Side-chain choices in a minibinder against molybdopterin synthase

The binder covers a patch of the molybdopterin synthase catalytic subunit from Planctomycetota where strands, loops and helices meet. Tryptophan, tyrosine and methionine side chains lie there beside a helix that ends in lysine, glutamine and histidine.

The target sequence is: MSERASELQIKLTPGPIECHDPLRIAGAGAVLTFEGIVRPHEGEREIDGLLYEVYEPMTSRELRRLAEELMATHDIIGCFVEHSVGFVPHGECSFLLQAAAAHRPNALAFIAVFIDRMKQHVPIWKVPQYRGTETE

The starting binder, 72 residues long, is: QIVKFKTAEEAKKFLLNLIRLLLAQVSEQTDAYKMIYSEVKEGKLSFADMKYLVRRLRNNHPEVYEEAVAQN

Folding the sequences together gives this model.
């Protein structure tokens, strides 16, 4: 049906990412999903969660630019990117990346490169909320 | 402690130095910080936006922020 259209959706979600549907696109032979989960520690200290902050409009612009570039270079036919803004408790999902491609090597490479590049190019900051202390 | 700025020029000077220190000491977000530095230097941020950005960077890198305060 949407045989030729590369599809890209980007979403910034207040709070934890609570659910997602599998990405299903005609012509895809591989669909990969990566979930970033907030761990209960930052270094040796326990945290209640992470507070995610962004720098708009640069955050959204650079997410879209990165996704479009990497979809083109890795022949990705569908991509869904979702990142939390605000507080995400430990154990909850703060980042979701789904990629659909004809063959798995393309989707695998895309996921790895996207995450590395996002951490360098997209201003998304995380501030640990340490257990037993108040920030501010 | 949060530095209070009386003018946009004071905030700009402080913010540019803070980002310079971040680029020297932090291994993540380096390309993002380079882009932000350019926007600040080119005067693309309002006084309110610069103060907001200082607060965000303070929260994210408090030790680098304190170094910038000491140099202010």
């Amino acid at each position: 049906m949407s045989e030729r259209a590369s599809e890209l959706q980007i979403k910034l979600t207040p709070g934890p990412i609570e659910c997602h549907d599998p990405l299903r696109i005609a012509g895809a032979g591989a669909v990969l999903t990566f979930e970033g989960i907030v761990r209960p520690h930052e270094g040796e200290r326990e945290i209640d969660g992470l507070l995610y902050e962004v720098y708009e409009p640069m955050t959204s612009r650079e997410l879209r630019r990165l996704a479009e570039e990497l979809m083109a270079t890795h022949d990705i036919i569908g991509c869904f990117v979702e990142h939390s803004v605000g507080f995400v408790p430990h154990g909850e999902c703060s980042f979701l990346l789904q990629a659909a491609a004809a063959h798995r090597p393309n989707a695998l490479a895309f996921i790895a490169v996207f995450i590395d590049r996002m951490k360098q190019h997209v201003p998304i900051w995380k501030v640990p909320q340490y257990r037993g202390t108040e920030t501010e | 402690q949060i530095v209070k700025f009386k003018t946009a020029e004071e905030a700009k000077k402080f913010l540019l130095n803070l980002i310079r220190l971040l680029l020297a000491q932090v291994s993540e977000q380096t390309d993002a910080y380079k882009m932000i530095y350019s926007e600040v230097k080119e005067g693309k941020l309002s006084f309110a936006d610069m103060k907001y950005l200082v607060r965000r960077l303070r929260n994210n890198h408090p030790e680098v922020y304190e170094e910038a305060v000491a140099q202010n």

Every structure and effect on binding described here comes from computation, not experiment. Each step mutates the parent, meaning the best design so far. Mutated residues always belong to the binder, and the residues they contact belong to the target.

Binder Asn59, in helix 3, only grazes target Glu53 and Val127. Is Asn59Ser likely to strengthen binding? No, it probably weakens it. The variant has no reliable modelled pose, and such faint contacts do not explain the loss.

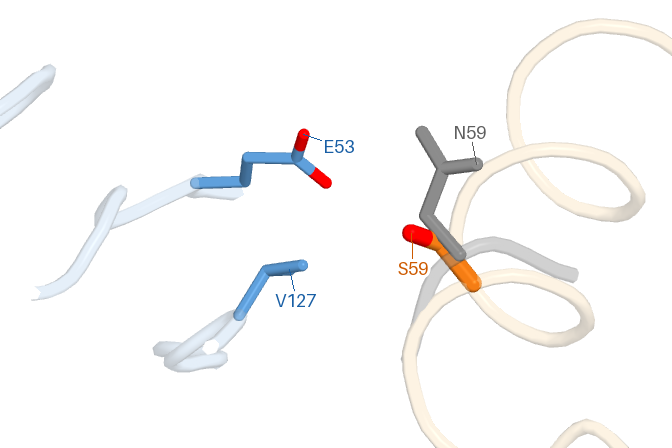
Asn59Ser beside target Glu53 and Val127, with the old side chain gray, the new one orange and target residues blue. Dashes in these pictures mark polar contacts in a single prediction; the text counts only contacts that most of the models share.

Loop residue Leu45 brushes target Tyr55. Does Leu45Tyr help or harm binding? It is predicted to harm it greatly. The binder cannot be placed with confidence, perhaps because an aromatic ring is too bulky here.

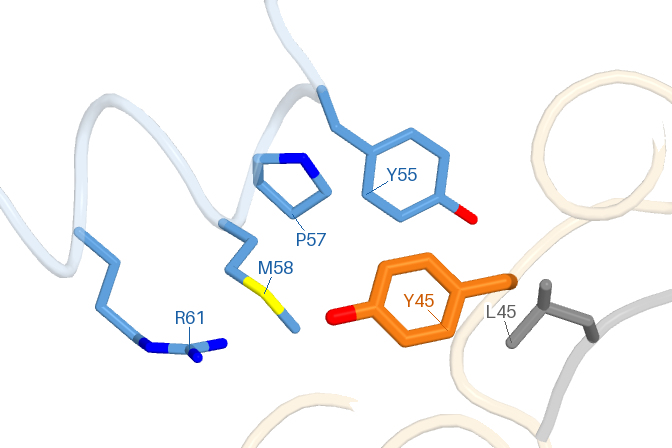
Leu45Tyr near target Tyr55, Met58 and Arg61.

Ile36 in helix 2 rests against target Tyr55, Met58 and Trp125, while Arg56 in helix 3 touches Trp125 and forms a salt bridge with Glu53. What effect does Ile36Thr/Arg56Tyr have? The prediction is very unfavourable, and the pose is uncertain. Polar threonine may suit the hydrophobic patch poorly, but either mutation could be responsible.

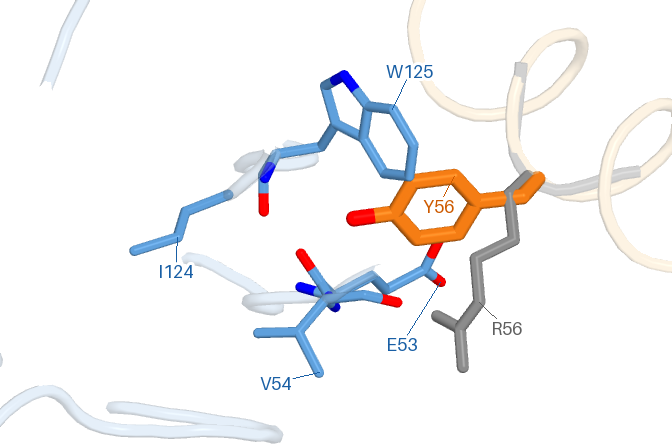
Arg56Tyr, laid onto the parent's pose, with target Glu53 and Trp125.

The backbones of loop residue Ser27 and helix 2 residue Asp31 hydrogen-bond to target Gln120, and Asp31 also bonds to His121. Is Ser27Leu/Asp31Thr likely to strengthen binding? No, it probably weakens it severely. No dependable pose emerges, so disruption of these bonds is only a possibility.

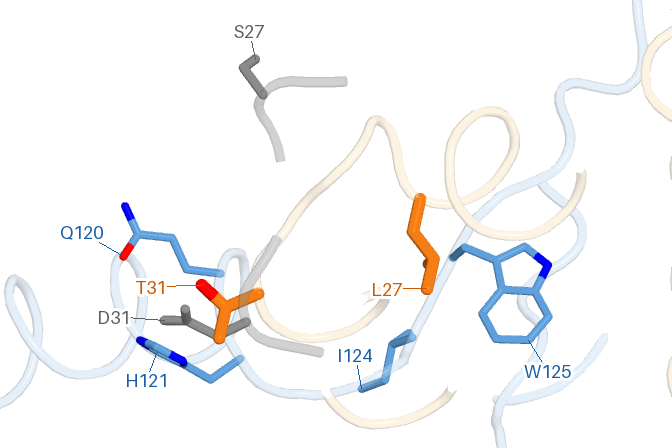
Ser27Leu/Asp31Thr with target Gln120, His121 and Trp125.

Does Asp31Glu, which lengthens the acidic side chain lying against target His121, help or harm? It helps greatly in the prediction, and this variant becomes the parent. Glu31 gives up the hydrogen bond to His121 but keeps its backbone bond and lies against both Gln120 and His121. Nearby, binder Ala32 gains contact with His121, and binder Gln29 bonds to Trp125. The extra methylene probably improves the fit around the target's helix end.

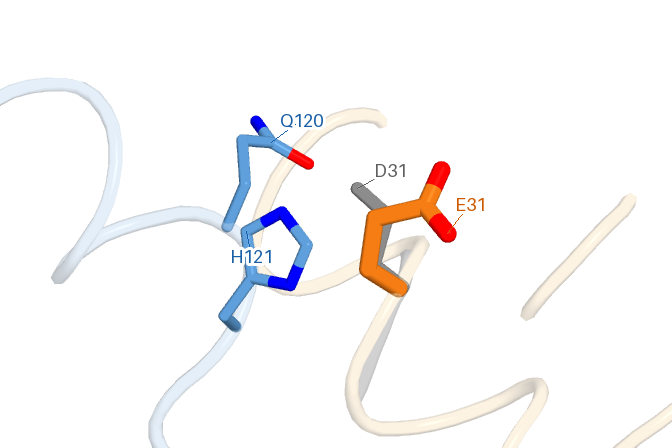
Asp31Glu with target Gln120 and His121.

Loop residue Gln29 hydrogen-bonds to target Lys119, Ile124 and Trp125, Leu45 skims Tyr55, and Asn59 now meets Val127. How does Gln29Asn/Leu45Phe/Asn59Met affect binding? Predicted binding suffers badly, with no trustworthy pose. The ring at position 45 recalls the earlier tyrosine, although this step cannot single it out.

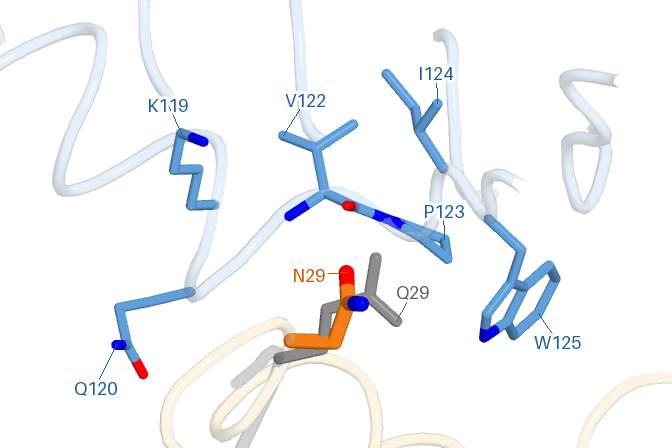
Gln29Asn with target Lys119, Ile124 and Trp125.

Ser27 and Glu31 bond to target Gln120, while Asn60 in helix 3 touches Trp125 and bonds to the Lys126 backbone. Is Ser27Asp/Glu31Asp/Asn60Phe likely to strengthen binding? No, it probably weakens it greatly. Phe60 reaches Glu53, Trp125 and Val127 but loses the hydrogen bond, and Asp31 no longer packs against Gln120. Undoing the glutamate plausibly accounts for part of the drop.

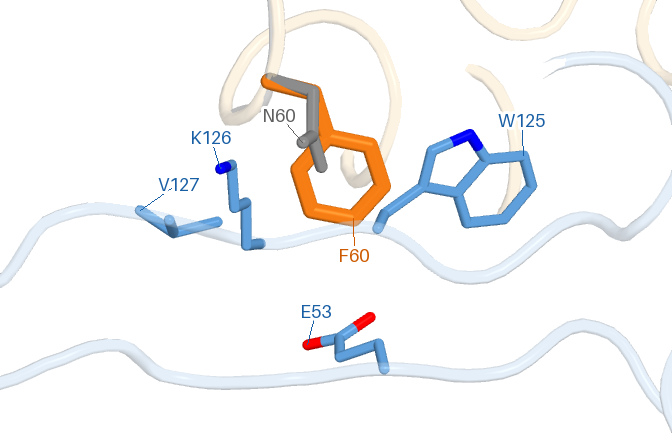
Asn60Phe with target Glu53, Trp125, Lys126 and Val127.

Arg56 pairs its charge with target Glu53 and leans on Trp125. Does Arg56Ile help or harm? It is predicted to help, and is carried forward. Ile56 touches both residues without the salt bridge, and binder Tyr52 gains a bond to the Val54 backbone, though some contacts elsewhere lapse. A compact hydrophobic side chain may suit the tryptophan's surroundings better than a flexible charged one.

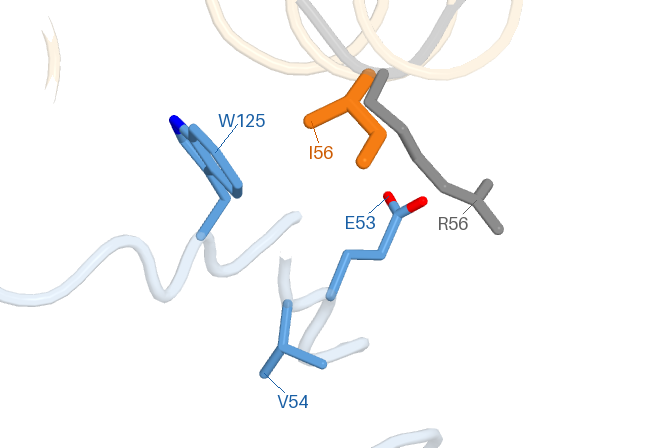
Arg56Ile with target Glu53, Val54 and Trp125.

Binder Leu53, in helix 3, sits against target Tyr55. What is the effect of Leu53Phe? The computed effect is strongly unfavourable. Phe53 touches Trp125 as well as Tyr55, so the contacts do not explain it; the larger ring may crowd the interface.

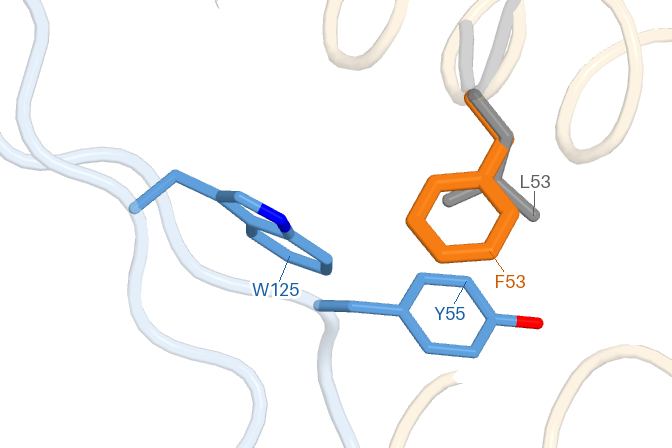
Leu53Phe with target Tyr55 and Trp125.

Glu31 lies along target Gln120 and His121. Is Glu31Ser likely to strengthen binding? No, it probably weakens it. Serine keeps the backbone bond and the His121 contact, but seems too short to pack against Gln120.

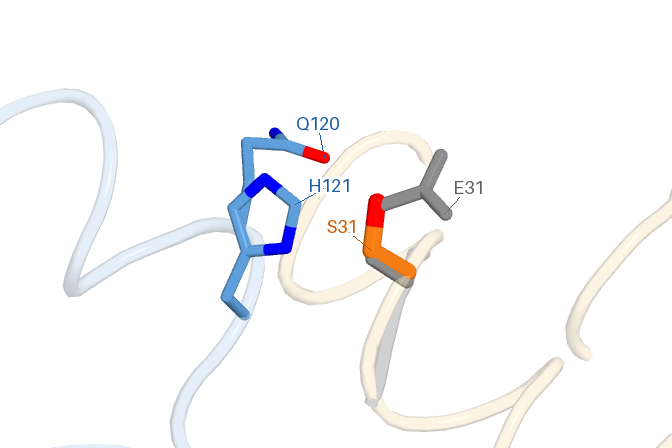
Glu31Ser with target Gln120 and His121.

Glu39 in helix 2 touches target Met58 and forms a salt bridge with Arg61. Does Glu39Ser help or harm? Neither, really: predicted binding is about the same, and the parent stays. Ser39 loses the bridge and hardly reaches Met58, but new hydrogen bonds from binder Thr30, Asp49 and Asn60 may compensate.

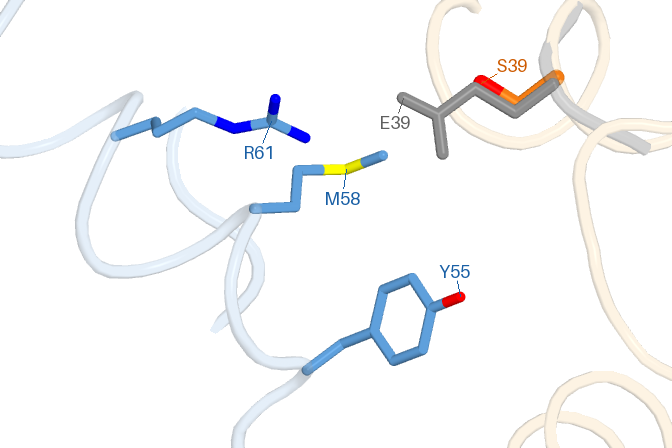
Glu39Ser with target Tyr55, Met58 and Arg61.

Ala32 in helix 2 nestles against target His121 and Pro123, while Leu45 and Leu53 contact Tyr55. How does Ala32Leu/Leu45Lys/Leu53Phe affect binding? The prediction is very unfavourable, and no convincing pose is found. Leu53Phe is already costly alone, so the effect of the other two is unclear.

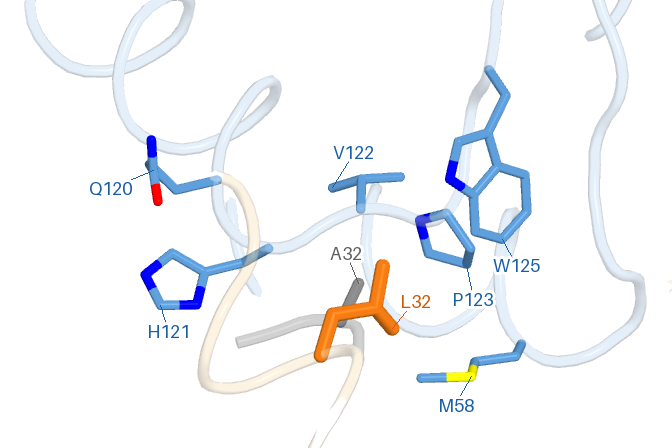
Ala32Leu with target His121, Pro123 and Trp125.

Is Glu31Leu, which replaces the acid beside target Gln120 and His121 with a hydrocarbon, likely to strengthen binding? No, it probably weakens it greatly. Leucine makes the same contacts, so they offer no explanation. Taken with aspartate and serine, it suggests that this polar site needs both reach and polarity.

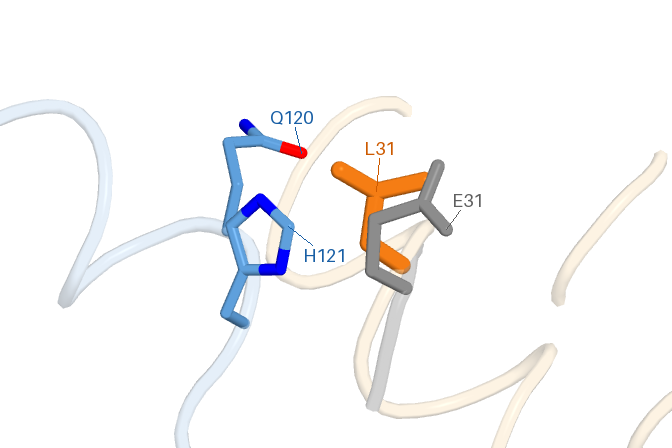
Glu31Leu with target Gln120 and His121.

Gln29 bonds to target Lys119, Ile124 and Trp125, and Ala32 fits against His121 and Pro123. Does Gln29Tyr/Ala32Met help or harm? It harms modelled binding severely. Met32 extends to Val122 and Trp125, but Tyr29 makes only glancing contact, and binder residues 27, 30 and 31 lose their backbone bonds to Gln120. The added bulk may lever this segment away from the target.

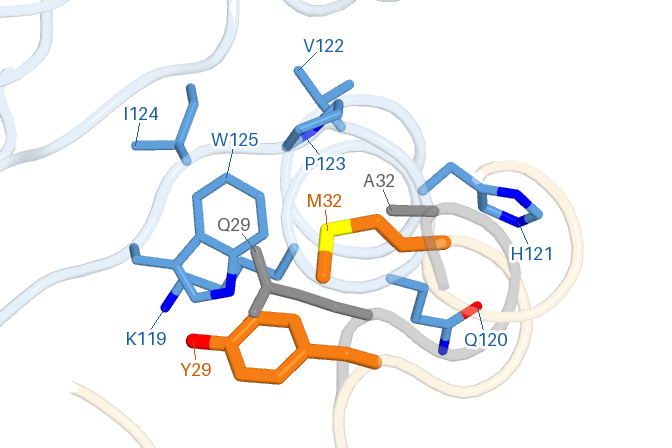
Gln29Tyr/Ala32Met with the target stretch from Lys119 to Trp125.

Gln29 also rests on target Trp125, and Leu45 on Tyr55. What effect does Gln29Asn/Leu45Val have? A favourable one: predicted binding improves, and both mutations join the parent. Asn29 keeps only the backbone bond to Lys119 and Val45 scarcely reaches Tyr55, but binder Thr30 gains a bond to Gln120 and binder Ile36 regains Tyr55. Smaller side chains may let their neighbours settle, though neither mutation can be credited alone.

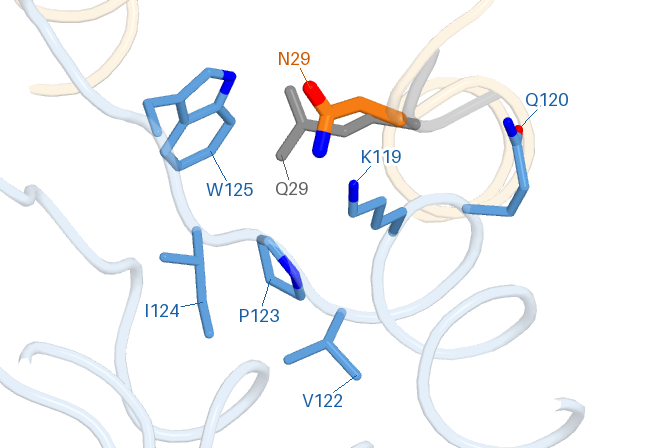
Gln29Asn with target Lys119, Gln120 and Trp125.

Ser27 and Asn29 make backbone bonds to target Gln120 and Lys119 respectively, while Asn60 contacts Trp125 and Lys126. Is Ser27Pro/Asn29Leu/Asn60Ala likely to strengthen binding? Yes, likely, and all three are carried forward. Both loop bonds persist, Leu29 adds packing against Trp125, and Ala60 still touches that ring while losing the Lys126 bond. Proline may stiffen the loop as leucine covers the tryptophan, but their contributions are not separated.

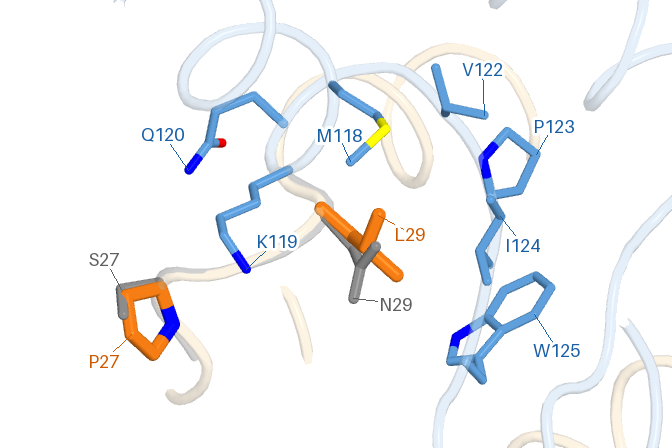
Ser27Pro/Asn29Leu with target Lys119, Gln120 and Trp125.

Ile36 spans target Tyr55, Met58 and Trp125, Glu39 pairs with Arg61, and Leu57 in helix 3 touches Trp125. Does Ile36Tyr/Glu39Trp/Leu57Phe help or harm? It is expected to harm binding greatly. All three rings find contacts, but the salt bridge goes, binder Ala32 loses Pro123 and binder Met35 loses Met58. Together the aromatics probably overfill the interface.

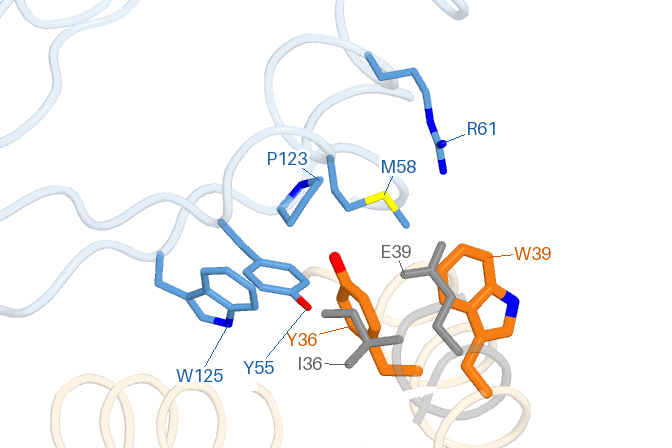
Ile36Tyr/Glu39Trp with target Tyr55, Met58, Arg61 and Trp125.

Leu29 and Ile36 both lie against target Trp125, with Ile36 also on Tyr55 and Met58. How does Leu29Phe/Ile36Thr affect binding? Predicted binding suffers heavily. Phe29 meets Lys119, Ile124 and Trp125, but Thr36 merely grazes Met58, and binder Pro27 and Thr30 lose their backbone bonds to Gln120. Ile36Thr features in two large losses, which makes it a suspect without isolating it.

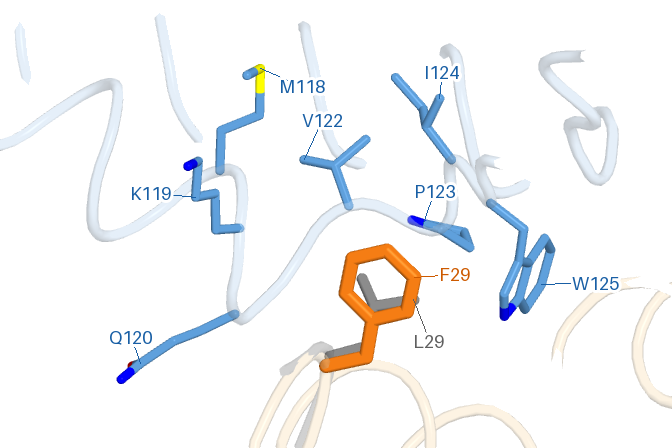
Leu29Phe with target Lys119, Ile124 and Trp125.

Among the loop residues, Ile2 has no consistent target contact and Glu28 brushes Lys119 and Gln120, while Glu31 in helix 2 bonds to the Gln120 backbone. Is Ile2Glu/Glu28Asp/Glu31Pro likely to strengthen binding? No, it probably weakens it. Pro31 touches His121 but loses the backbone bond, and binder Leu29 switches its own from Lys119 to Gln120. Proline's lack of an amide hydrogen is a plausible cause, though the other mutations may contribute.

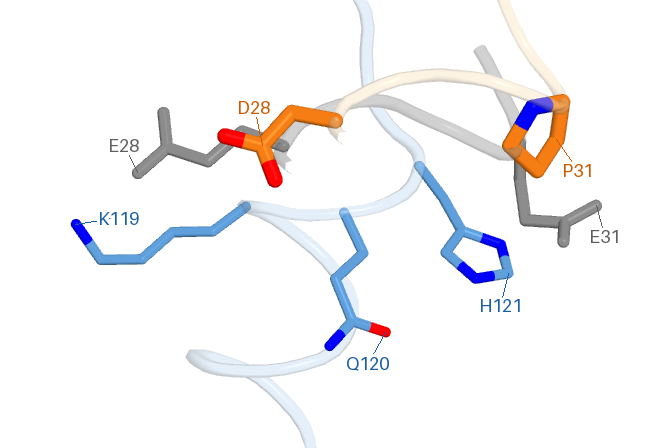
Glu28Asp/Glu31Pro with target Lys119, Gln120 and His121.

The best design overall carries Ser27Pro/Gln29Leu/Asp31Glu/Leu45Val/Arg56Ile/Asn60Ala. It is predicted to bind far better than the start, with a confidently modelled interface.

Its sequence is: QIVKFKTAEEAKKFLLNLIRLLLAQVPELTEAYKMIYSEVKEGKVSFADMKYLVRILRNAHPEVYEEAVAQN

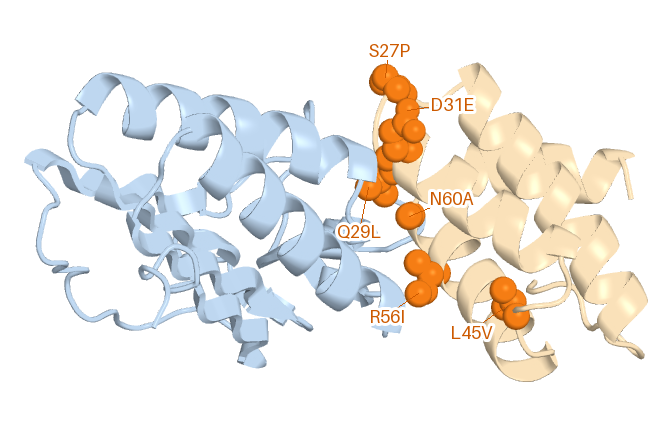
The final complex, with the target pale blue, the binder pale orange and side chains that differ from the start as orange spheres.

The predictions favour a binder that holds the target's helix end at Lys119 and Gln120 through backbone hydrogen bonds from positions 27 and 29 to 32. Glutamate at 31 is the clearest preference, ahead of shorter or nonpolar residues. They also favour surrounding target Trp125 and Tyr55 with mostly aliphatic side chains of modest size: binder Leu29, Ile36, Leu53, Ile56, Leu57 and Ala60, supported by Tyr33 and Tyr52. Salt bridges from positions 39 and 56 appear dispensable.

The predictions argue against aromatic rings at binder positions 45 and 53 and against serine at 59. On the weaker evidence of combined mutations, they also disfavour enlarging Ala32, replacing Ile36 with threonine or tyrosine, and putting proline at 31. On this surface, a close fit that preserves the backbone bonds is expected to serve better than added bulk.